A tryptophan on a strand of the Paenibacillus phage head-tail adapter protein marks the site considered here, a surface where nonpolar side chains mix with glutamates. The binder is a nanobody (VHH). All structures and outcomes are computed predictions of the interface, and none has been checked by experiment.

The target sequence is: MLHFMQQSCTIRRLKVTWDEYNSPTSEEWITLGKVRSRWRRKQFQALGPDANGAKHQVRERYRLYLPLWADIQAGDLVYAQHDPEPFEVSASCRIGTSHKEVEVERVRSL

The starting nanobody is: EVQLQASGGGLVQPGGSLRLSCAASGIISIIHVMSWYRQAPGKQREVVATITLLGTPNYQDSVEGRFTISRDMAKNTVYLQMNSLKPEDTAVYFCNAVTLTLEPEHYWGQGTQVTVSS

In silico complex, binder last:
């Protein structure tokens, strides 16, 4: 099953820490681990200059294929291999017989 | 350099409303998370609300249902609509922006005072 998933990705999740009175004290983005993945581009959309007018921004959407055991949920961040700019998981979409599929999206500067 | 400019604080009576805004400028990379924190006198700074790039919000229990965080990606601006304000909401409110390109980096704005008193 993992043979067509040729690249690893890293998954990071927000963990909010609360004190004993249920008051949140910090936000941490914890690394859940690396998993094998396959990426299928769904959309690449130019958005024009950023808010400062200096650099062009693009929106990218991919369908991401992961092993069934991958721990992933909406709101998680996914880093493609060798790419420091993460994607956000937009929603848990589909669990197949041999894999999971999620949709991921990011906006980045060129 | 990233700069955050917060505004909208003030003095209101209990039950009143305020809307905070915070605009980010000078960004080299995409801001992945924007948040509001607050700090009351003698207390530690605490997370009030967060919002992700795709608009997923999270709230501290004490404000859920009363506060709404929102984000305008085109303006790199985060808002906090504060309704049904209580005296315990009195604090200096700070906006925070996080880039998650490899190492998490936090950027902070100047605080804006919110005072809720009769």
């Amino acid at each position: 099953m993992l043979h067509f998933m040729q690249q690893s990705c890293t998954i990071r999740r927000l963990k909010v820490t609360w004190d004993e009175y249920n008051s949140p004290t910090s936000e941490e983005w914890i690394t859940l681990g690396k998993v094998r993945s396959r990426w299928r581009r769904k959309q690449f959309q130019a958005l024009g200059p950023d808010a400062n007018g200096a650099k062009h921004q693009v929106r990218e959407r991919y369908r991401l294929y992961l092993p069934l055991w991958a721990d992933i949920q909406a709101g998680d961040l996914v880093y493609a291999q060798h790419d420091p700019e993460p994607f956000e998981v937009s929603a848990s979409c589909r669990i197949g017989t041999s894999h999971k599929e999620v949709e991921v999206e990011r906006v980045r500067s060129l | 350099e990233v700069q955050l400019q917060a505004s909208g604080g003030g003095l209101v009576q209990p039950g009143g409303s305020l809307r905070l805004s915070c605009a980010a400028s000078g960004i080299i990379s995409i801001i992945h998370v924007m948040s509001w924190y607050r700090q009351a006198p003698g207390k530690q700074r605490e997370v009030v609300a967060t919002i992700t790039l795709l608009g997923t919000p999270n709230y501290q229990d004490s404000v859920e249902g009363r506060f709404t965080i929102s984000r305008d990606m085109a303006k790199n601006t985060v808002y906090l609509q504060m309704n049904s304000l209580k005296p315990e909401d009195t604090a200096v409110y700070f906006c925070n922006a996080v880039t998650l390109t490899l190492e998490p980096e936090h950027y902070w704005g100047q605080g804006t005072q919110v005072t809720v008193s009769s």

Numbering is sequential along each chain and follows no antibody scheme. In the starting model, the tryptophan, target W29, lies against V33 in the binder's first complementarity-determining region (CDR1) and L100 in its CDR3. Binder S35, H32 and T52 hydrogen-bond to target E27, E85 and E88, respectively. Each step mutates the best design so far, the current lead, and is judged against it.

Step 1 changes S to P at position 35, and the result is a predicted loss. This CDR1 serine hydrogen-bonds to target E27. Proline has no hydroxyl and restricts the backbone, either of which could matter, but the mutant cannot be placed reliably on the target, so its contacts are unknown. The starting design remains the current lead.

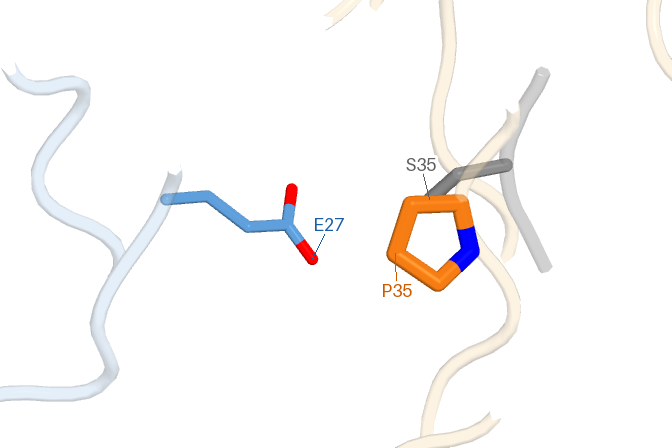
S to P at position 35 beside target E27, with the old side chain gray, the new one orange and target residues blue. The close-ups each come from a single predicted structure, whose polar contacts are dashed; a bond that most other predictions lack is treated as absent in the text.

Step 2 changes T to I at position 50, in CDR2, and the modelled interface improves greatly. Threonine rests against target E27; isoleucine keeps that contact and also reaches target L14. The larger, nonpolar side chain probably covers this hydrophobic part of the target's strands more fully. I50 is carried forward.

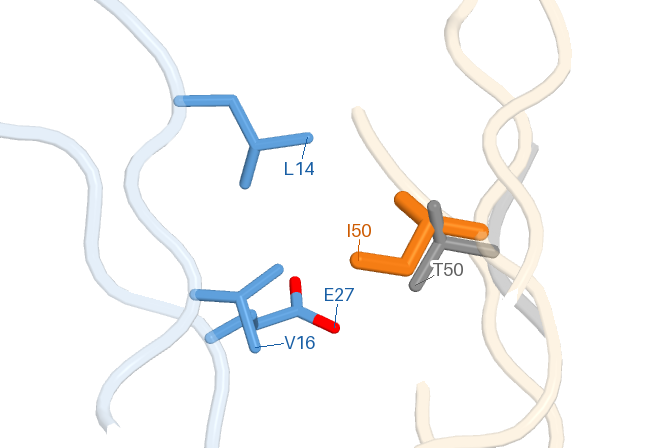
T to I at position 50, with target L14, V16 and E27.

In step 3, T to A at position 52 brings a large predicted loss. In the current lead, this CDR2 threonine sits against target W29 and E88 and hydrogen-bonds to the latter. Alanine lacks both the hydroxyl and some of the bulk. That is a likely cause, although the mutant yields no trustworthy arrangement in which to check it. T52 stays.

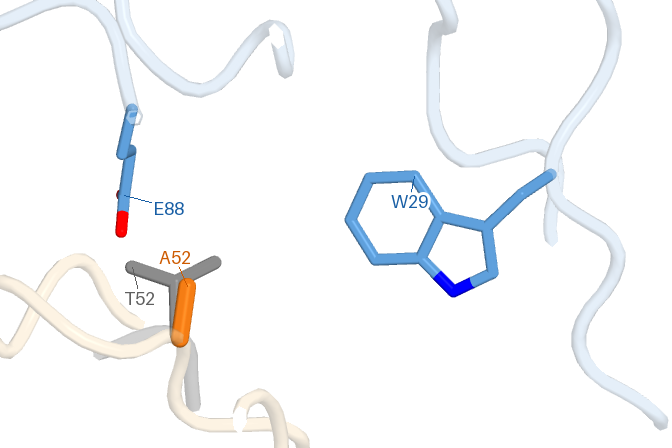
T to A at position 52, with target W29 and E88.

Step 4 changes N to K at position 58, and the predicted effect is positive. The CDR2 asparagine only grazes target L14, while lysine grazes both L14 and W18. Elsewhere, binder I30 gains contact with target E85, binder P104 meets target R12, and the backbones of binder L102 and target P84 form a hydrogen bond, although binder T56 loses its bond to target E88. The benefit may come more from this wider settling than from the lysine's own light contacts. K58 joins the current lead.

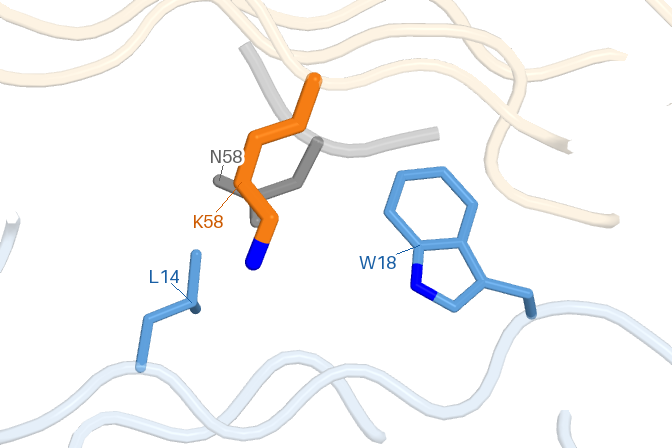
N to K at position 58, with target L14 and W18.

With T to E at position 101 in step 5, the modelled interface deteriorates sharply. The CDR3 threonine lies against target P84 and hydrogen-bonds to target E85. Glutamate instead puts a negative charge near E85, and repulsion plausibly explains why binder I30 and H32 also lose their contacts with that residue. The bond from binder Y37 to target E27 goes too, and the mutation is discarded.

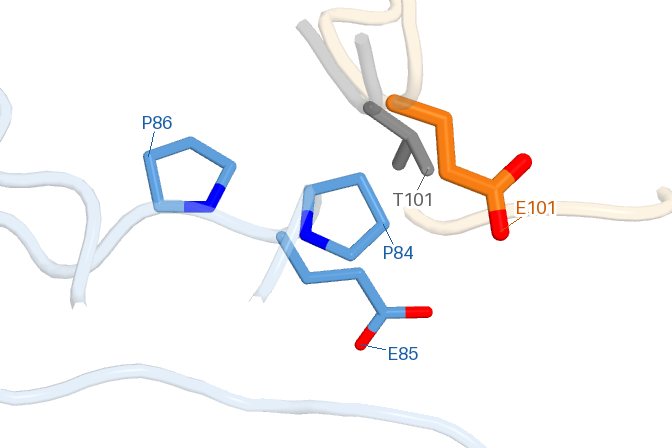
T to E at position 101, with target P84, E85 and P86.

Step 6, L to V at position 102, has a negative predicted effect. This CDR3 leucine nestles against target P84, and its backbone hydrogen-bonds to target R12 and to the backbone of P84. Valine only brushes these residues, and binder P104 parts from R12. A shorter side chain, branched close to the backbone, may seat the loop less well. L102 is retained.

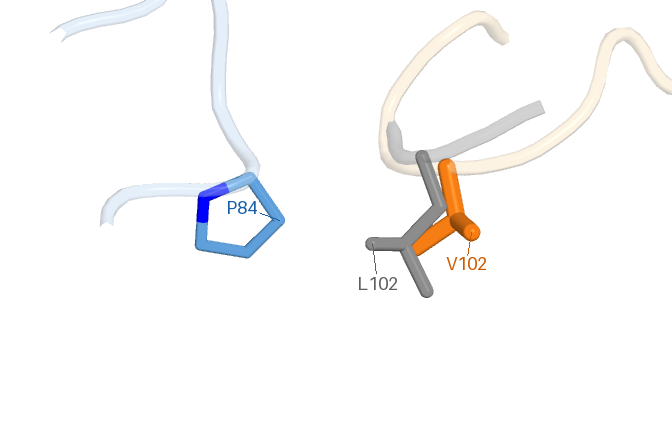
L to V at position 102, with target P84.

Step 7 changes T to D at position 101, for a large predicted loss. Aspartate makes only faint contact with target Y79 and P84 and lacks threonine's hydrogen bond to target E85. Binder H32 also loses its bond to E85, and binder L102 its backbone bond to P84. Both acidic replacements thus fare poorly, suggesting that this position needs a neutral hydrogen-bond donor. The current lead keeps T101.

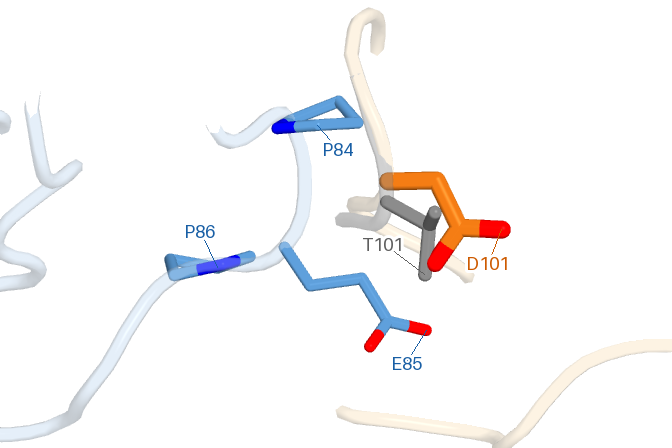
T to D at position 101, with target P84, E85 and P86.

In step 8, the predicted effect of H to N at position 106 is strongly negative. The CDR3 histidine leans on target E27, whereas asparagine has no lasting contact. Binder L102 gains contact with target Y79 but loses its backbone bond to target P84, and binder T101 loses its bond to target E85. The ring may help brace the whole loop, and it is kept.

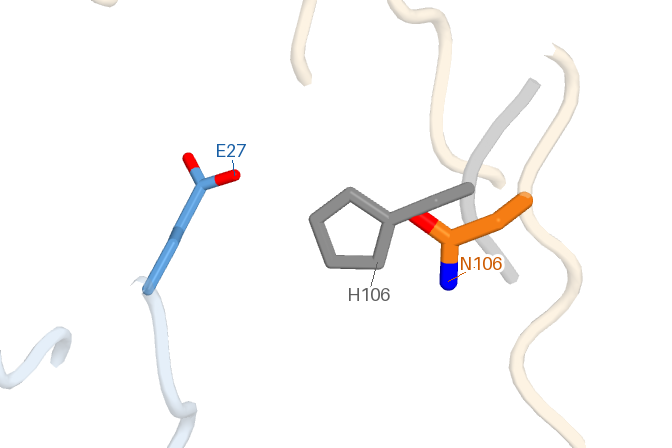
H to N at position 106, with target E27.

Step 9 changes L to Q at position 53, and the modelled interface deteriorates. The CDR2 leucine lies along target R106 and V107 while its backbone bonds to target E88. Glutamine trades these contacts for a hydrogen bond to the backbone of V107, and binder T56 regains its bond to E88. The new polar contacts apparently do not repay the lost packing and a looser fit at target P84 and E85. L53 stays.

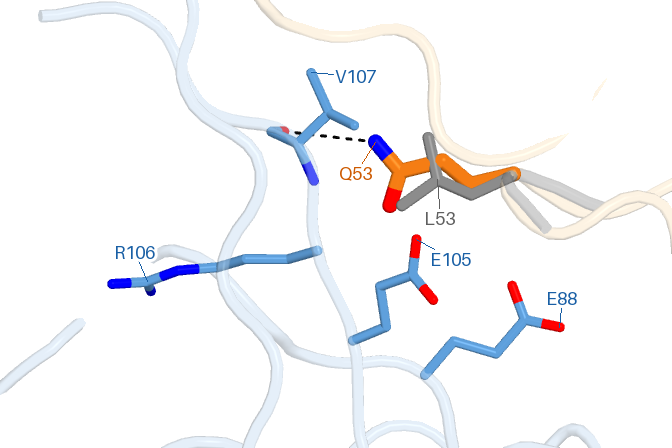
L to Q at position 53, with target E88, E105, R106 and V107.

Step 10 combines I to N at position 27, N to S at position 96 and L to S at position 102, giving a large predicted loss. The light contacts of CDR1 position 27 with target N52 and CDR3 position 96 with target E27 disappear. Binder S102 merely skims target R12, without leucine's backbone bonds or packing, and binder I30 leaves target E85, V107 and R108. The damage at 102 resembles step 6, but no single mutation can be blamed. None is kept.

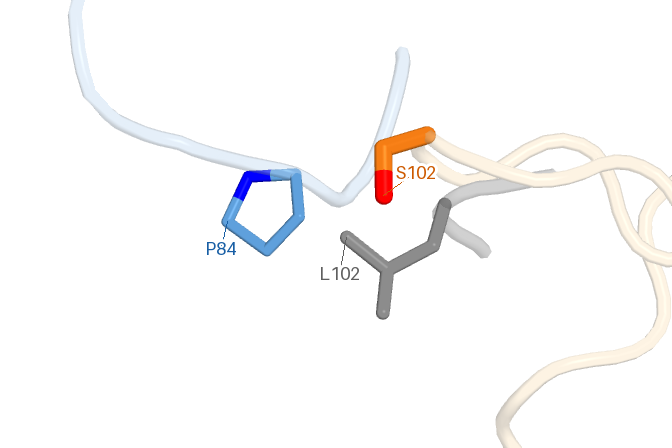
L to S at position 102, with target P84.

Step 11 changes I to T at position 50, and the modelled interface deteriorates markedly. Isoleucine here spans target L14, V16 and E27. The restored threonine touches and hydrogen-bonds to E27 but gives up both nonpolar partners. Together with step 2, this suggests that hydrophobic coverage is worth more at this position than a hydrogen bond. I50 remains.

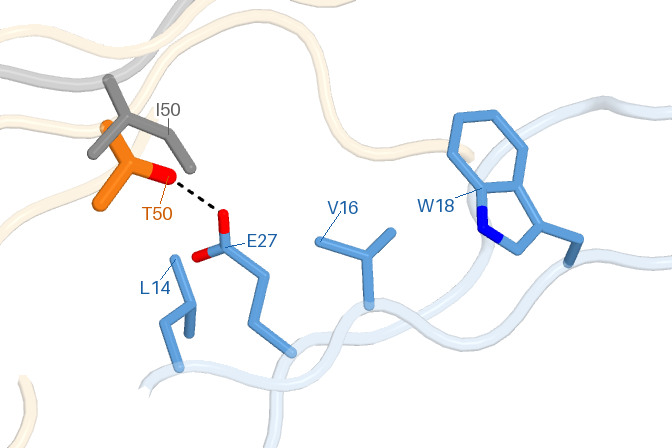
I to T at position 50, with target L14, V16, W18 and E27.

In step 12, L to Y at position 102 leaves the prediction essentially unchanged. Tyrosine preserves the packing against target P84 and the backbone bond to target R12, though not the bond to the P84 backbone. Set beside valine, it implies that enough side chain to cover the proline matters more than that particular bond. The current lead keeps leucine.

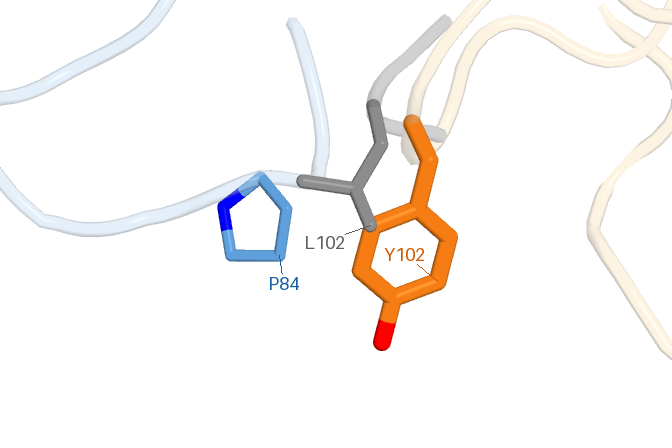
L to Y at position 102, with target P84.

Step 13 combines I to T at position 28, V to A at position 33 and T to N at position 56, giving a predicted gain. In CDR1, position 28 has no persistent target contact before or after, and alanine at 33 reduces valine's packing against target W29 to a light touch. In CDR2, N56 grazes target G75 as well as E88, which threonine already brushes. These contacts do not explain the gain, and no mutation can be credited alone. All three are carried forward.

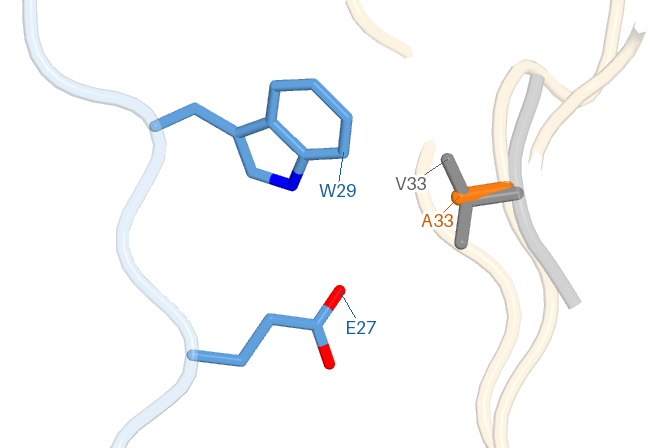
V to A at position 33, with target E27 and W29.

Step 14 introduces G to K at position 26, L to P at position 100 and L to F at position 102; the predicted effect is strongly negative. CDR1 position 26 still only brushes target N52. Binder L100 lies against target W29 and L77 and bonds through its backbone to target Y79, whereas proline meets target P86 instead. Binder F102 spreads over target H82, D83 and P84, but binder I30, H32 and T101 lose their contacts with target E85. Proline, lacking leucine's reach and a backbone NH, is a plausible but unisolated cause. The set is discarded.

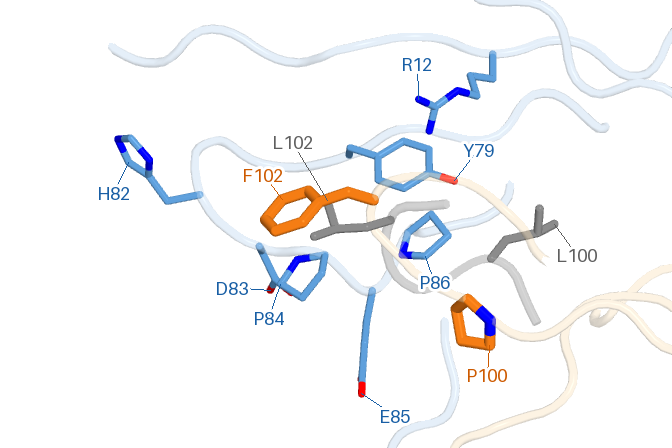
L to F at position 102 and L to P at position 100, with target R12, Y79, H82, D83, P84, E85 and P86.

Step 15 changes I to Y at position 30, and a large predicted loss follows. The CDR1 isoleucine fits against target E85, V107 and R108. Tyrosine retains only E85, and binder H32 loses its hydrogen bond to that glutamate. The long, flat side chain probably suits this spot less well than a compact, branched one. I30 is retained.

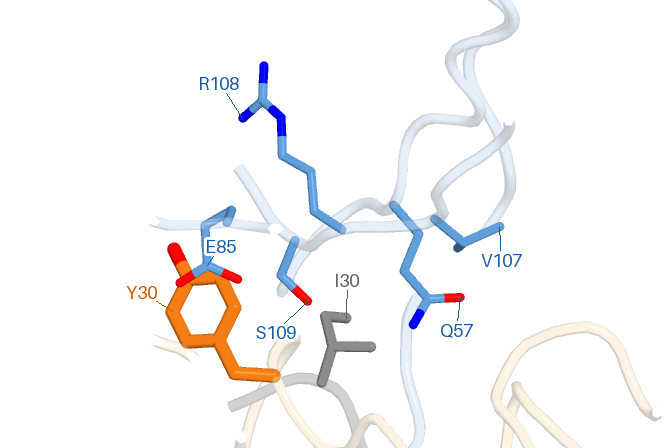
I to Y at position 30, with target Q57, E85, V107, R108 and S109.

With N to D at position 56 in step 16, the modelled interface deteriorates. Asparagine sits at the fringe of target G75 and E88, and aspartate brings a like charge close to that glutamate. Binder T52 also loses its packing against E88, and binder I30 against target E85. Because the two side chains are nearly the same shape, repulsion is the likeliest reason. N56 stays.

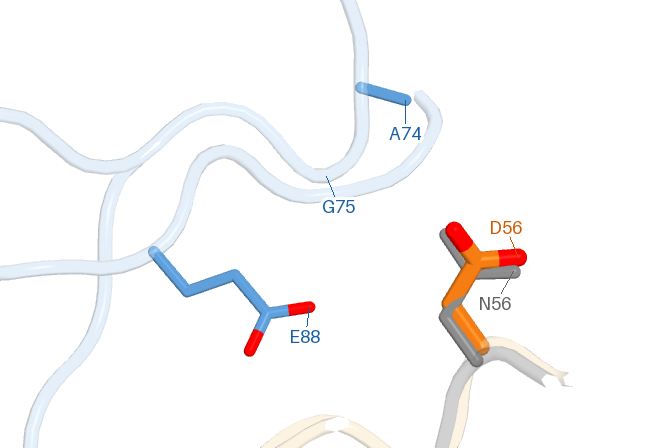
N to D at position 56, with target A74, G75 and E88.

Step 17 changes Y to I at position 59, and the predicted effect is neutral. Either side chain at this CDR2 position makes only glancing contact with target W18, so little seems to depend on the aromatic ring. The current lead is unchanged.

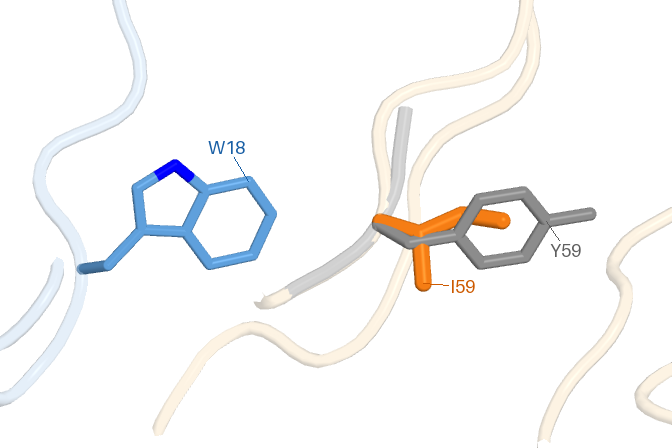
Y to I at position 59, with target W18.

Step 18 joins T to W at position 52, L to F at position 54 and L to V at position 100, and the modelled interface deteriorates severely. Binder W52 touches target G75 and E88 but lacks threonine's hydrogen bond. Nearby in CDR2, F54 keeps leucine's contacts with target E88 and E105 and exchanges target S90 for R59 and R106. Binder V100 leaves target W29, L77 and Y79 for P86, as proline does in step 14. Binder V98 and T101 take up W29 and Y79, but binder I30 and H32 lose target E85. The changes at 52 and 100 are both plausible causes and cannot be separated. None of the mutations is kept.

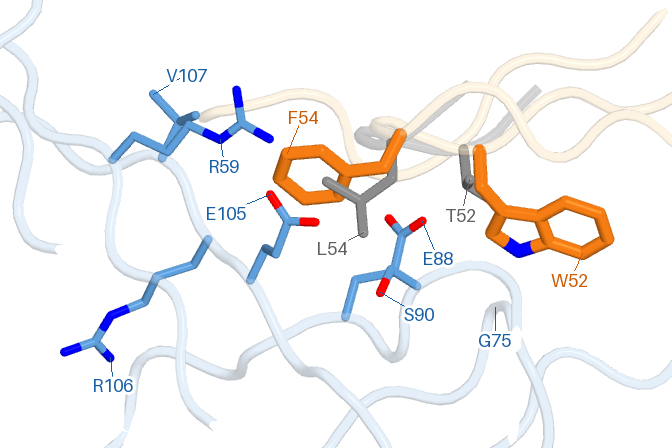
L to F at position 54 and T to W at position 52, with target R59, G75, E88, S90, E105, R106 and V107.

The best design overall is the one from step 13, which shows a large predicted gain over the start and a confidently modelled interface. It carries I to T at position 28, V to A at position 33, T to I at position 50, T to N at position 56 and N to K at position 58.

Its sequence is: EVQLQASGGGLVQPGGSLRLSCAASGITSIIHAMSWYRQAPGKQREVVAIITLLGNPKYQDSVEGRFTISRDMAKNTVYLQMNSLKPEDTAVYFCNAVTLTLEPEHYWGQGTQVTVSS

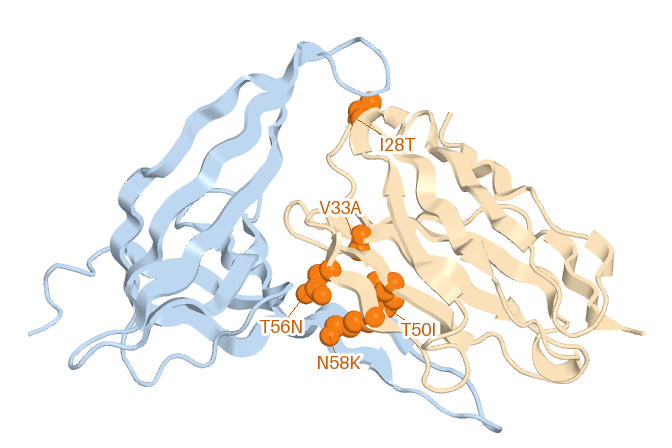
The whole final complex, with the target pale blue, the binder pale orange and side chains that differ from the start as orange spheres.

Against this target, the predictions favor well-fitted aliphatic side chains over the nonpolar patches. The clearest case is binder I50 beside target L14 and E27. Binder I30 and L53 cover the area around target V107, and position 102 appears to need leucine or tyrosine rather than the shorter valine to cover target P84. Binder L100 rests on target W29 and L77, although it is only ever replaced alongside other mutations.

Around the target's glutamates, the predictions favor keeping hydrogen-bond donors: binder S35 and Y37 for E27, H32 and T101 for E85, and T52 with the neighbouring CDR2 backbone for E88. They also prefer the ring of binder H106 against E27, and lysine over asparagine at position 58. They disfavor acidic side chains at 56 and 101, proline at 35, tyrosine at 30, and any trade of hydrophobic packing for a new hydrogen bond like those tried at 50 and 53.